The target was the ATP synthase epsilon chain from Planctomycetaceae.

Target sequence: MALGDSLRLTVVTPEKPVIDQVVRSVQFPLADGMTGVLPGRAPLIGRLGYDELVFIDDSGESRYFVDGGFVQIAQNVVTILTSSCRPVSSLTRDEASKVLDAALARKATSDNEVSQRQKDQNRARRMLALADQ

Starting minibinder sequence: SEEAQKKLEEMKAAVRKRFRQAMDKIDEMDDAYIEELRRKAEENGGLSPELREKIYAKAFVRMRKFINGFPKEILKMLAAVAAQ

A model of the two together, with the target as the first chain:
Amino acid sequence: MALGDSLRLTVVTPEKPVIDQVVRSVQFPLADGMTGVLPGRAPLIGRLGYDELVFIDDSGESRYFVDGGFVQIAQNVVTILTSSCRPVSSLTRDEASKVLDAALARKATSDNEVSQRQKDQNRARRMLALADQ
Amino acid sequence: SEEAQKKLEEMKAAVRKRFRQAMDKIDEMDDAYIEELRRKAEENGGLSPELREKIYAKAFVRMRKFINGFPKEILKMLAAVAAQ
């Protein structure tokens, strides 16, 4: 394959680099929905949402849950910094339910607190939906 | 040793702090971009697709200038942690 037929995907959490490999394509959550990237994509920087990171390599499809952060695309390199990146298969209904219960129990009075509570609820609901697959 | 373990944990904490600082700065820039969109929409009675794209392009250049090198910096710090 020519060099322009692939992407380098690097996903880093504060604890370790979780993914660092060549991929054919990657999809990740941005504010306007899931965004797909193929080689030759124009440069991009955006805020990472709370949802699936999906990539395809020679071994097939891999699915991870990412927990906010940012994404940078340049010169066929996709770099993601996120608080957490774990296989979707590692999510459980019990864990996701506990996260949702905690988010629903939070009291919020200021605008900032209301916004954060909504983010926590949305994240937990995505975790639950993915755990149920 | 106890001293080596303490140093390792301090190095890990430094990575988390640097990571959080980067995320906080990106959030600040994103908030500023959203506010610029709001202000320009009010000034012009809405946003044409062309004006919206121009505002995005300026925000992108600024954000790229700030975070250029952060992924490499974080990876370098993590490599130092792994070497302990």

All structures and all effects of mutations were inferred from computed predictions, not measured.

## Trial 1: F19A

In the binder's first helix, Phe19 rested against target residues Thr13, Pro14, Leu81 and Thr82. The predicted consequence of F19A was weakened binding, and the starting design was retained. The variant could not be placed reliably on the target, probably because a methyl group left most of the ring's space empty.

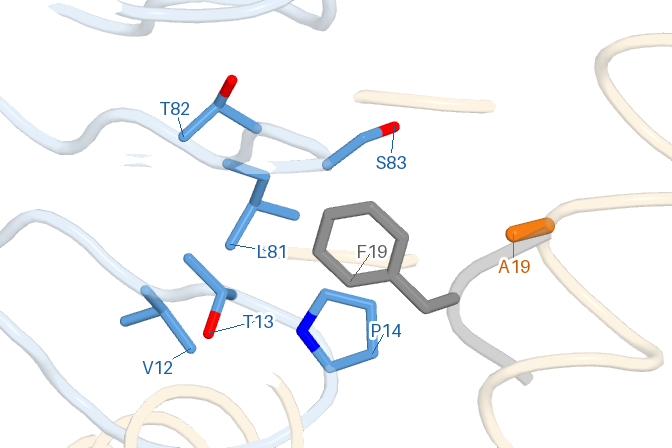
F19A laid onto the earlier pose, with the old side chain gray, the new one orange, and target residues including Pro14, Leu81 and Thr82 blue. Here and below, any dashes link polar atoms that lie close in one sampled model; the text goes by what most predictions agree on, which may be fewer bonds.

## Trial 2: I26L

Ile26, farther along the same helix, touched the target's Phe70. With I26L, the binder's modelled hold became tighter, making this the best design so far. Leu26 still met target Phe70, while binder Asp30 gained contact with that ring and binder Ile67 lost it. Leucine branches farther from the backbone than isoleucine, which may have suited both the helix and the local packing.

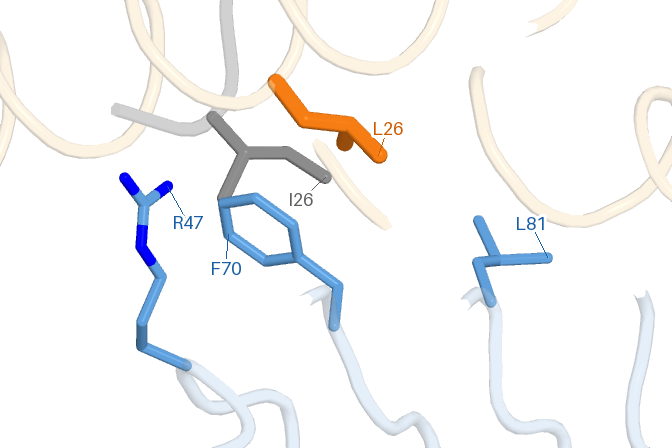
I26L beside target Arg47, Phe70 and Leu81.

## Trial 3: F19I

F19I put an aliphatic side chain in place of the binder ring that now touched target Val12, Thr13, Pro14, Leu81 and Thr82. The prediction classed the mutation as strongly affinity-reducing, and it was dropped. No dependable bound structure emerged. Hydrophobicity alone was apparently insufficient, perhaps because isoleucine lacks the broad, flat face of a ring.

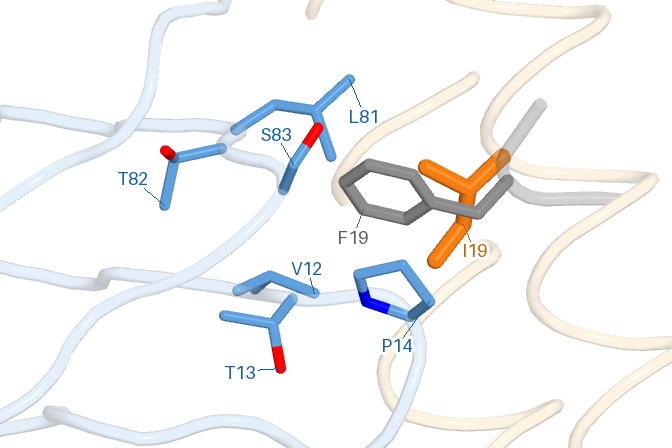
F19I with target Val12 to Pro14 and Leu81 to Ser83.

## Trial 4: D27N

Asp27 in the binder's first helix formed a salt bridge with target Arg47. In silico, D27N left the expected affinity about the same, and aspartate was kept. The neutral Asn27 made a backbone hydrogen bond to Arg47 and touched target Phe70, contacts that may have offset the loss of the charge pair.

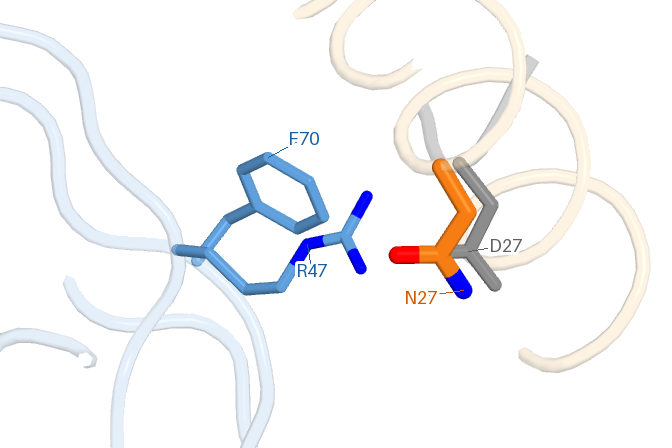
D27N near target Arg47 and Phe70.

## Trial 5: D27P

The same binder aspartate, paired with target Arg47, was next changed to proline. Judged against the best design so far, D27P conferred greatly diminished predicted binding and was discarded. The binder's placement became uncertain. Since the charge had proved dispensable, the likely cause lay in the backbone: proline has no amide hydrogen to donate and tends to distort a helix.

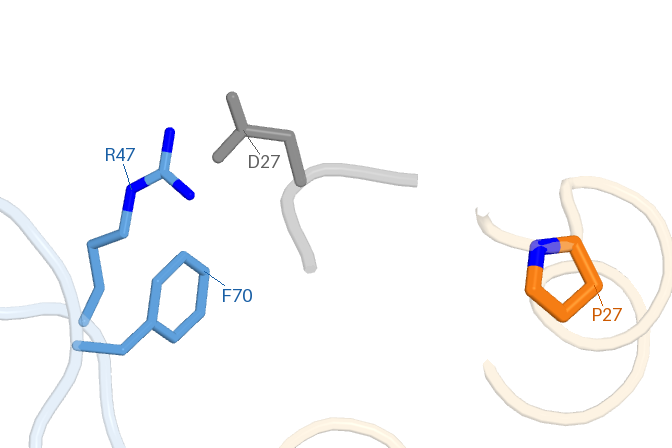
D27P superimposed on the earlier pose, with target Arg47 and Phe70.

## Trial 6: F19V

F19V shortened the binder side chain that spanned target Val12 to Pro14, Leu81 and Thr82. The computed consequence was much weaker binding, so Phe19 stayed. There was no trustworthy complex from which to read new contacts. Valine was probably too short to replace the ring, and its branching at the beta carbon is also unfavorable in helices.

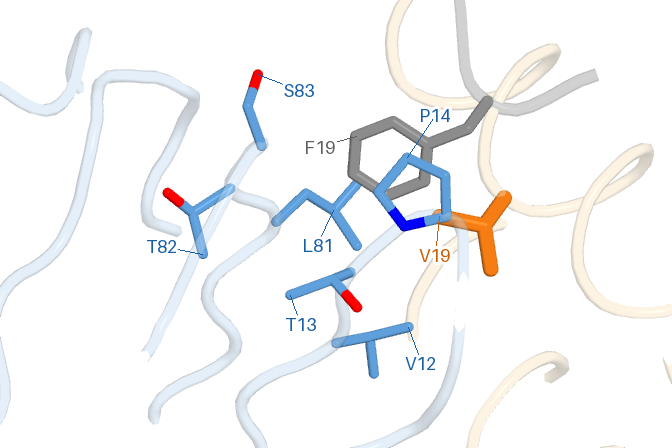
F19V among target Val12, Thr13, Pro14, Leu81 and Thr82.

## Trial 7: F60I

In the binder's second helix, Phe60 lay against target Pro43, Leu44 and Ile45, where a loop joined a strand. F60I loosened the predicted hold and was not kept. Ile60 reached only Ile45. Binder Asp30 lost target Phe70 and binder Met63 lost Ile45, although binder Pro71 and Leu75 gained target Leu81 and Val12, respectively. These gains seemingly could not replace the ring's wider coverage.

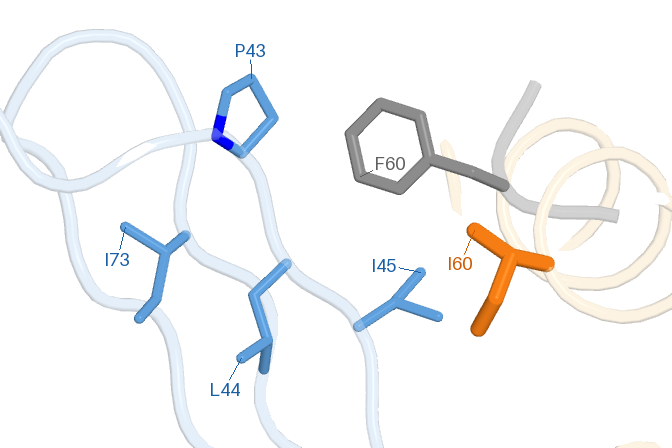
F60I facing target Pro43, Leu44, Ile45 and Ile73.

## Trial 8: F19D

F19D introduced a negative charge where the binder's phenylalanine met target Val12 to Pro14, Leu81 and Thr82. The mutant was classified as severely affinity-reducing in the prediction and was set aside. It had no well-defined position on the target. Besides removing the ring, the mutation would presumably have forced a carboxylate to shed water against a largely nonpolar surface.

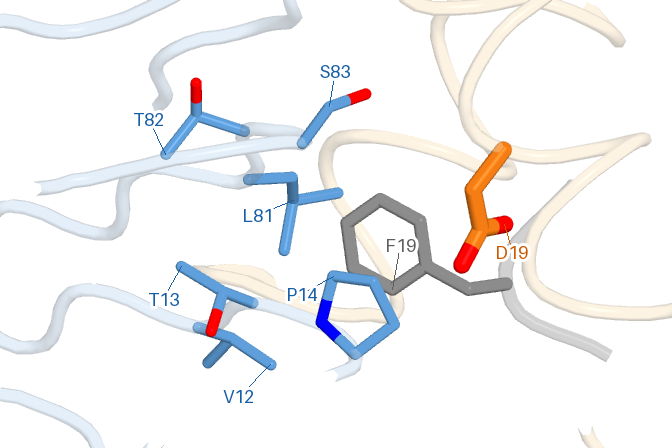
F19D overlaid on the earlier pose, near target Val12, Pro14 and Leu81.

## Trial 9: I67S

Ile67 in the binder's second helix contacted the target's strand residues Ile45 and Gln72. In silico, I67S was expected to lower affinity sharply, and isoleucine remained. The prediction did not settle on a bound arrangement. A small, polar serine probably could not supply the nonpolar surface that had covered Ile45.

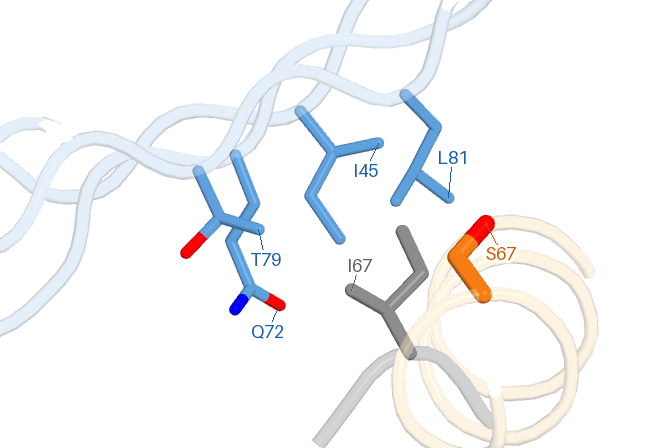
I67S placed on the earlier pose, with target Ile45, Gln72, Thr79 and Leu81.

## Trial 10: F19W

F19W enlarged the binder ring lying on target Val12, Thr13, Pro14, Leu81 and Thr82. Compared with the best design so far, it conferred improved predicted binding and was carried forward. Trp19 touched the same residues. Nearby, binder Leu75 took over from Ile74 in contacting target Val12, and binder Leu78 gained target Pro17. The indole likely covered the patch more fully while preserving the aromatic face that the other replacements had lacked.

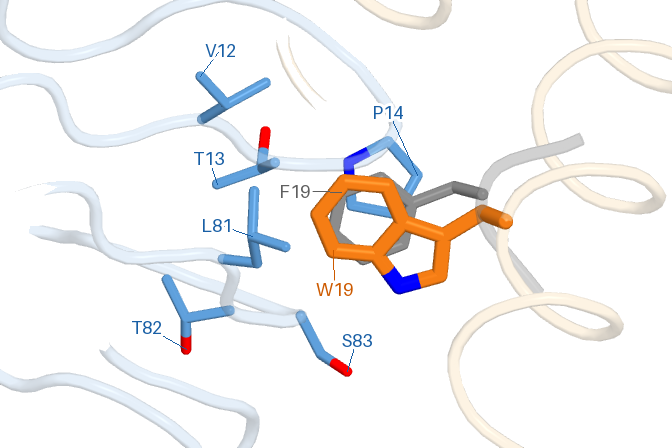
F19W against target Val12 to Pro14 and Leu81 to Ser83.

## Trial 11: V15P

Binder Val15, one helical turn before Trp19, touched Pro14 in a target loop. V15P resulted in greatly weakened binding in the model and was rejected. The complex was too uncertain to assign contacts. Although similar to valine in size, proline may have disturbed the stretch of helix that positioned Trp19.

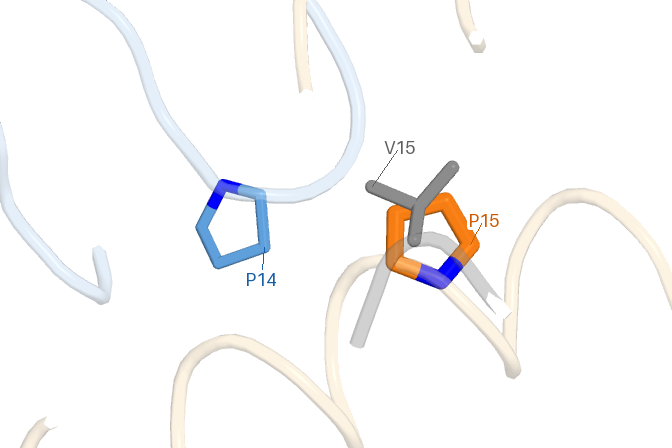
V15P next to target Pro14.

## Trial 12: V15F

V15F offered target Pro14 an aromatic ring in place of the binder's valine. The computed hold became much looser, and Val15 was retained. Phe15 still touched Pro14, binder Asn68 gained a hydrogen bond to target Gln72, and binder Ile74 replaced Leu75 against target Val12. These contacts did not explain so large a loss, though the ring may have been too bulky to sit well beside the loop.

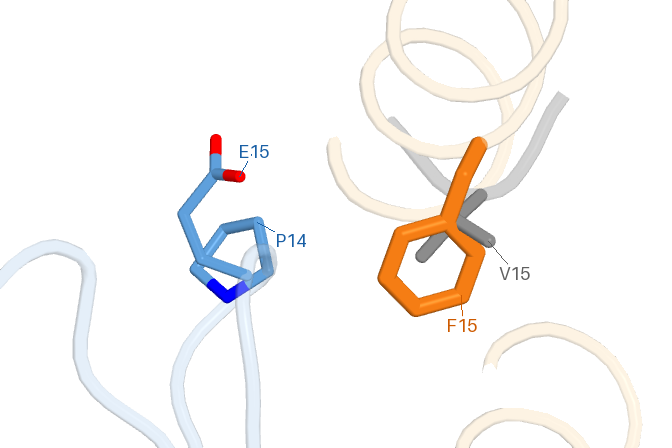
V15F with target Pro14 and Glu15.

## Trial 13: P71L

Pro71 sat within the binder's second helix, against target Thr79. P71L was classed as strongly affinity-enhancing by the prediction and gave the new best design so far. Leu71 kept the Thr79 contact, and binder Asn68 formed a hydrogen bond to target Gln72. That bond had also appeared with V15F, so it was no guarantee of improvement. Removing proline may have let the helix settle more favorably against the target's strands.

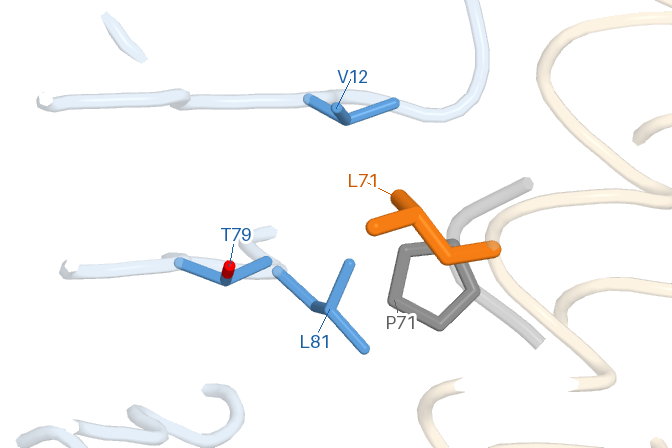
P71L beside target Val12, Thr79 and Leu81.

## Trial 14: L71K

The binder's new Leu71, still touching target Thr79, was exchanged for lysine. In silico, L71K was not expected to alter affinity appreciably, so leucine stayed. Lys71 lay against target Thr10 and Thr79 and hydrogen-bonded to the latter. That such different side chains served about equally suggested that the preceding gain came mainly from removing proline.

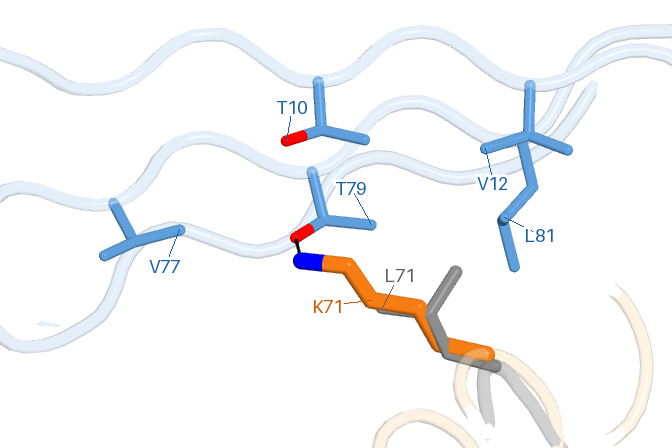
L71K among target Thr10, Val12, Val77, Thr79 and Leu81.

## Trial 15: R64S

Arg64 in the binder's second helix only grazed target Ile45, Gln72, Ala74 and Gln75. Relative to the best design so far, R64S conferred essentially no change in predicted binding and was not adopted. Ser64 made a hydrogen bond to Gln72. Either that bond balanced the lost contacts, or neither side chain contributed much.

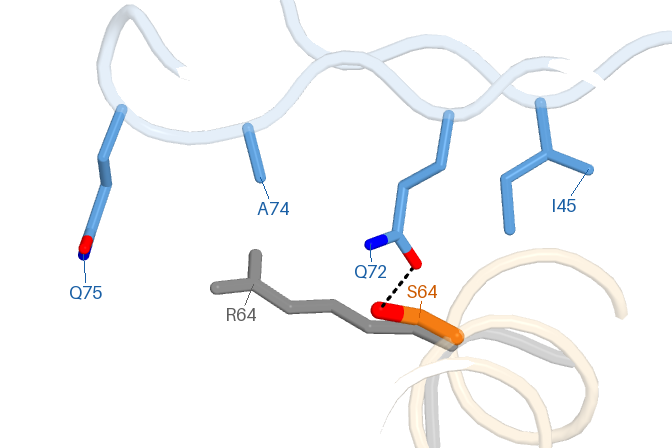
R64S near target Ile45, Gln72, Ala74 and Gln75.

## Trial 16: R64Q

R64Q substituted a neutral amide for the same binder arginine, which skimmed target Ile45, Gln72, Ala74 and Gln75. The modelled consequence was preserved binding, and Arg64 again remained. Gln64 brushed the first three of those residues. Together with the serine result, this pointed to a peripheral position that needed neither length nor positive charge.

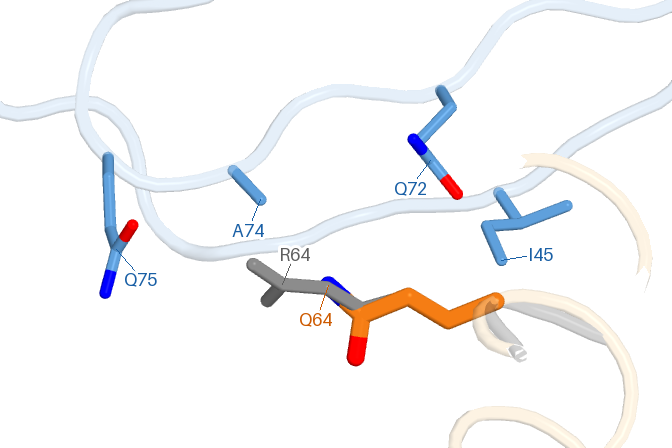
R64Q facing target Ile45, Gln72, Ala74 and Gln75.

## Trial 17: W19V

Binder Trp19 covered target Val12 to Pro14, Leu81 and Thr82. W19V made the predicted hold far looser, and tryptophan was kept. Val19 touched Val12 to Pro14 but no longer reached Leu81 or Thr82. Binder Arg16 replaced Val15 against Pro14 and binder Met23 gained Thr82, while target Arg47 lost its backbone hydrogen bond with binder Asp27 and its salt bridge with binder Asp31. Even with Leu71 present, a large ring seemed necessary to bridge the two target segments and seat the first helix.

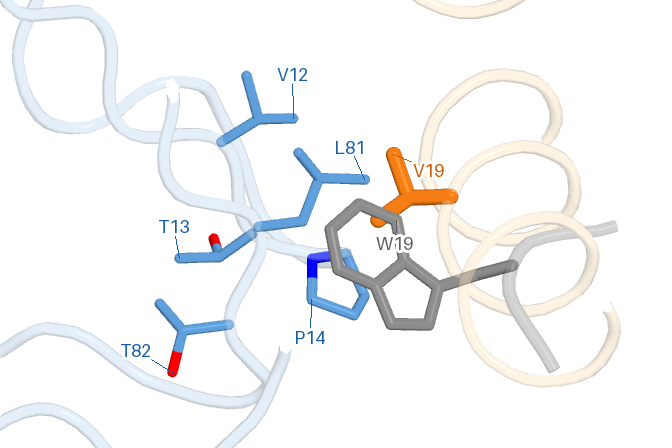
W19V with target Val12, Thr13, Pro14, Leu81 and Thr82.

## Trial 18: D31N

Asp31 in the binder's first helix made a salt bridge to target Arg47. D31N was classified as roughly affinity-neutral in the prediction and was not carried forward. Asn31 hydrogen-bonded to Arg47, while binder Asp27 lost its backbone hydrogen bond to that residue. With binder Asp27 and Asp30 close by, this negative charge was probably redundant.

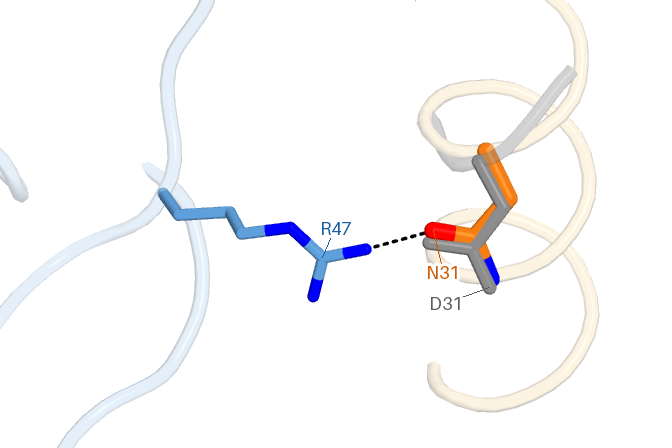
D31N beside target Arg47.

## The final design and what the target favored

The best design overall was that of trial 13. It carried I26L, F19W and P71L and was predicted to bind far better than the starting design.

Final sequence: SEEAQKKLEEMKAAVRKRWRQAMDKLDEMDDAYIEELRRKAEENGGLSPELREKIYAKAFVRMRKFINGFLKEILKMLAAVAAQ

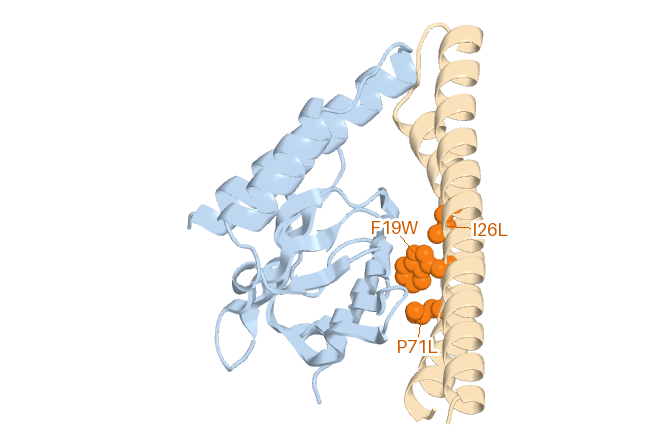
The final complex, with the target pale blue, the binder pale orange, and the side chains that differed from the start shown as orange spheres.

The predictions favored a largely hydrophobic face spread across two helices. On the first, binder position 19 needed a large aromatic, preferably tryptophan, spanning target Val12 to Pro14, Leu81 and Thr82. A compact valine at binder position 15 suited target Pro14, and leucine at 26 suited target Phe70. On the second helix, the binder's Phe60 ring covered target Pro43 to Ile45, and its nonpolar Ile67 met target Ile45 and Gln72. Binder position 71, facing target Thr79, accepted either leucine or lysine.

The polar positions tested were more forgiving. Binder Asp27, Asp30 and Asp31 surrounded target Arg47, yet either Asp27 or Asp31 could become asparagine, and Arg64 could become serine or glutamine. The predictions disfavored nonaromatic residues at binder position 19, isoleucine at 60, a bulky ring at 15, a small polar residue at 67, and proline at the helical positions 15, 27 and 71.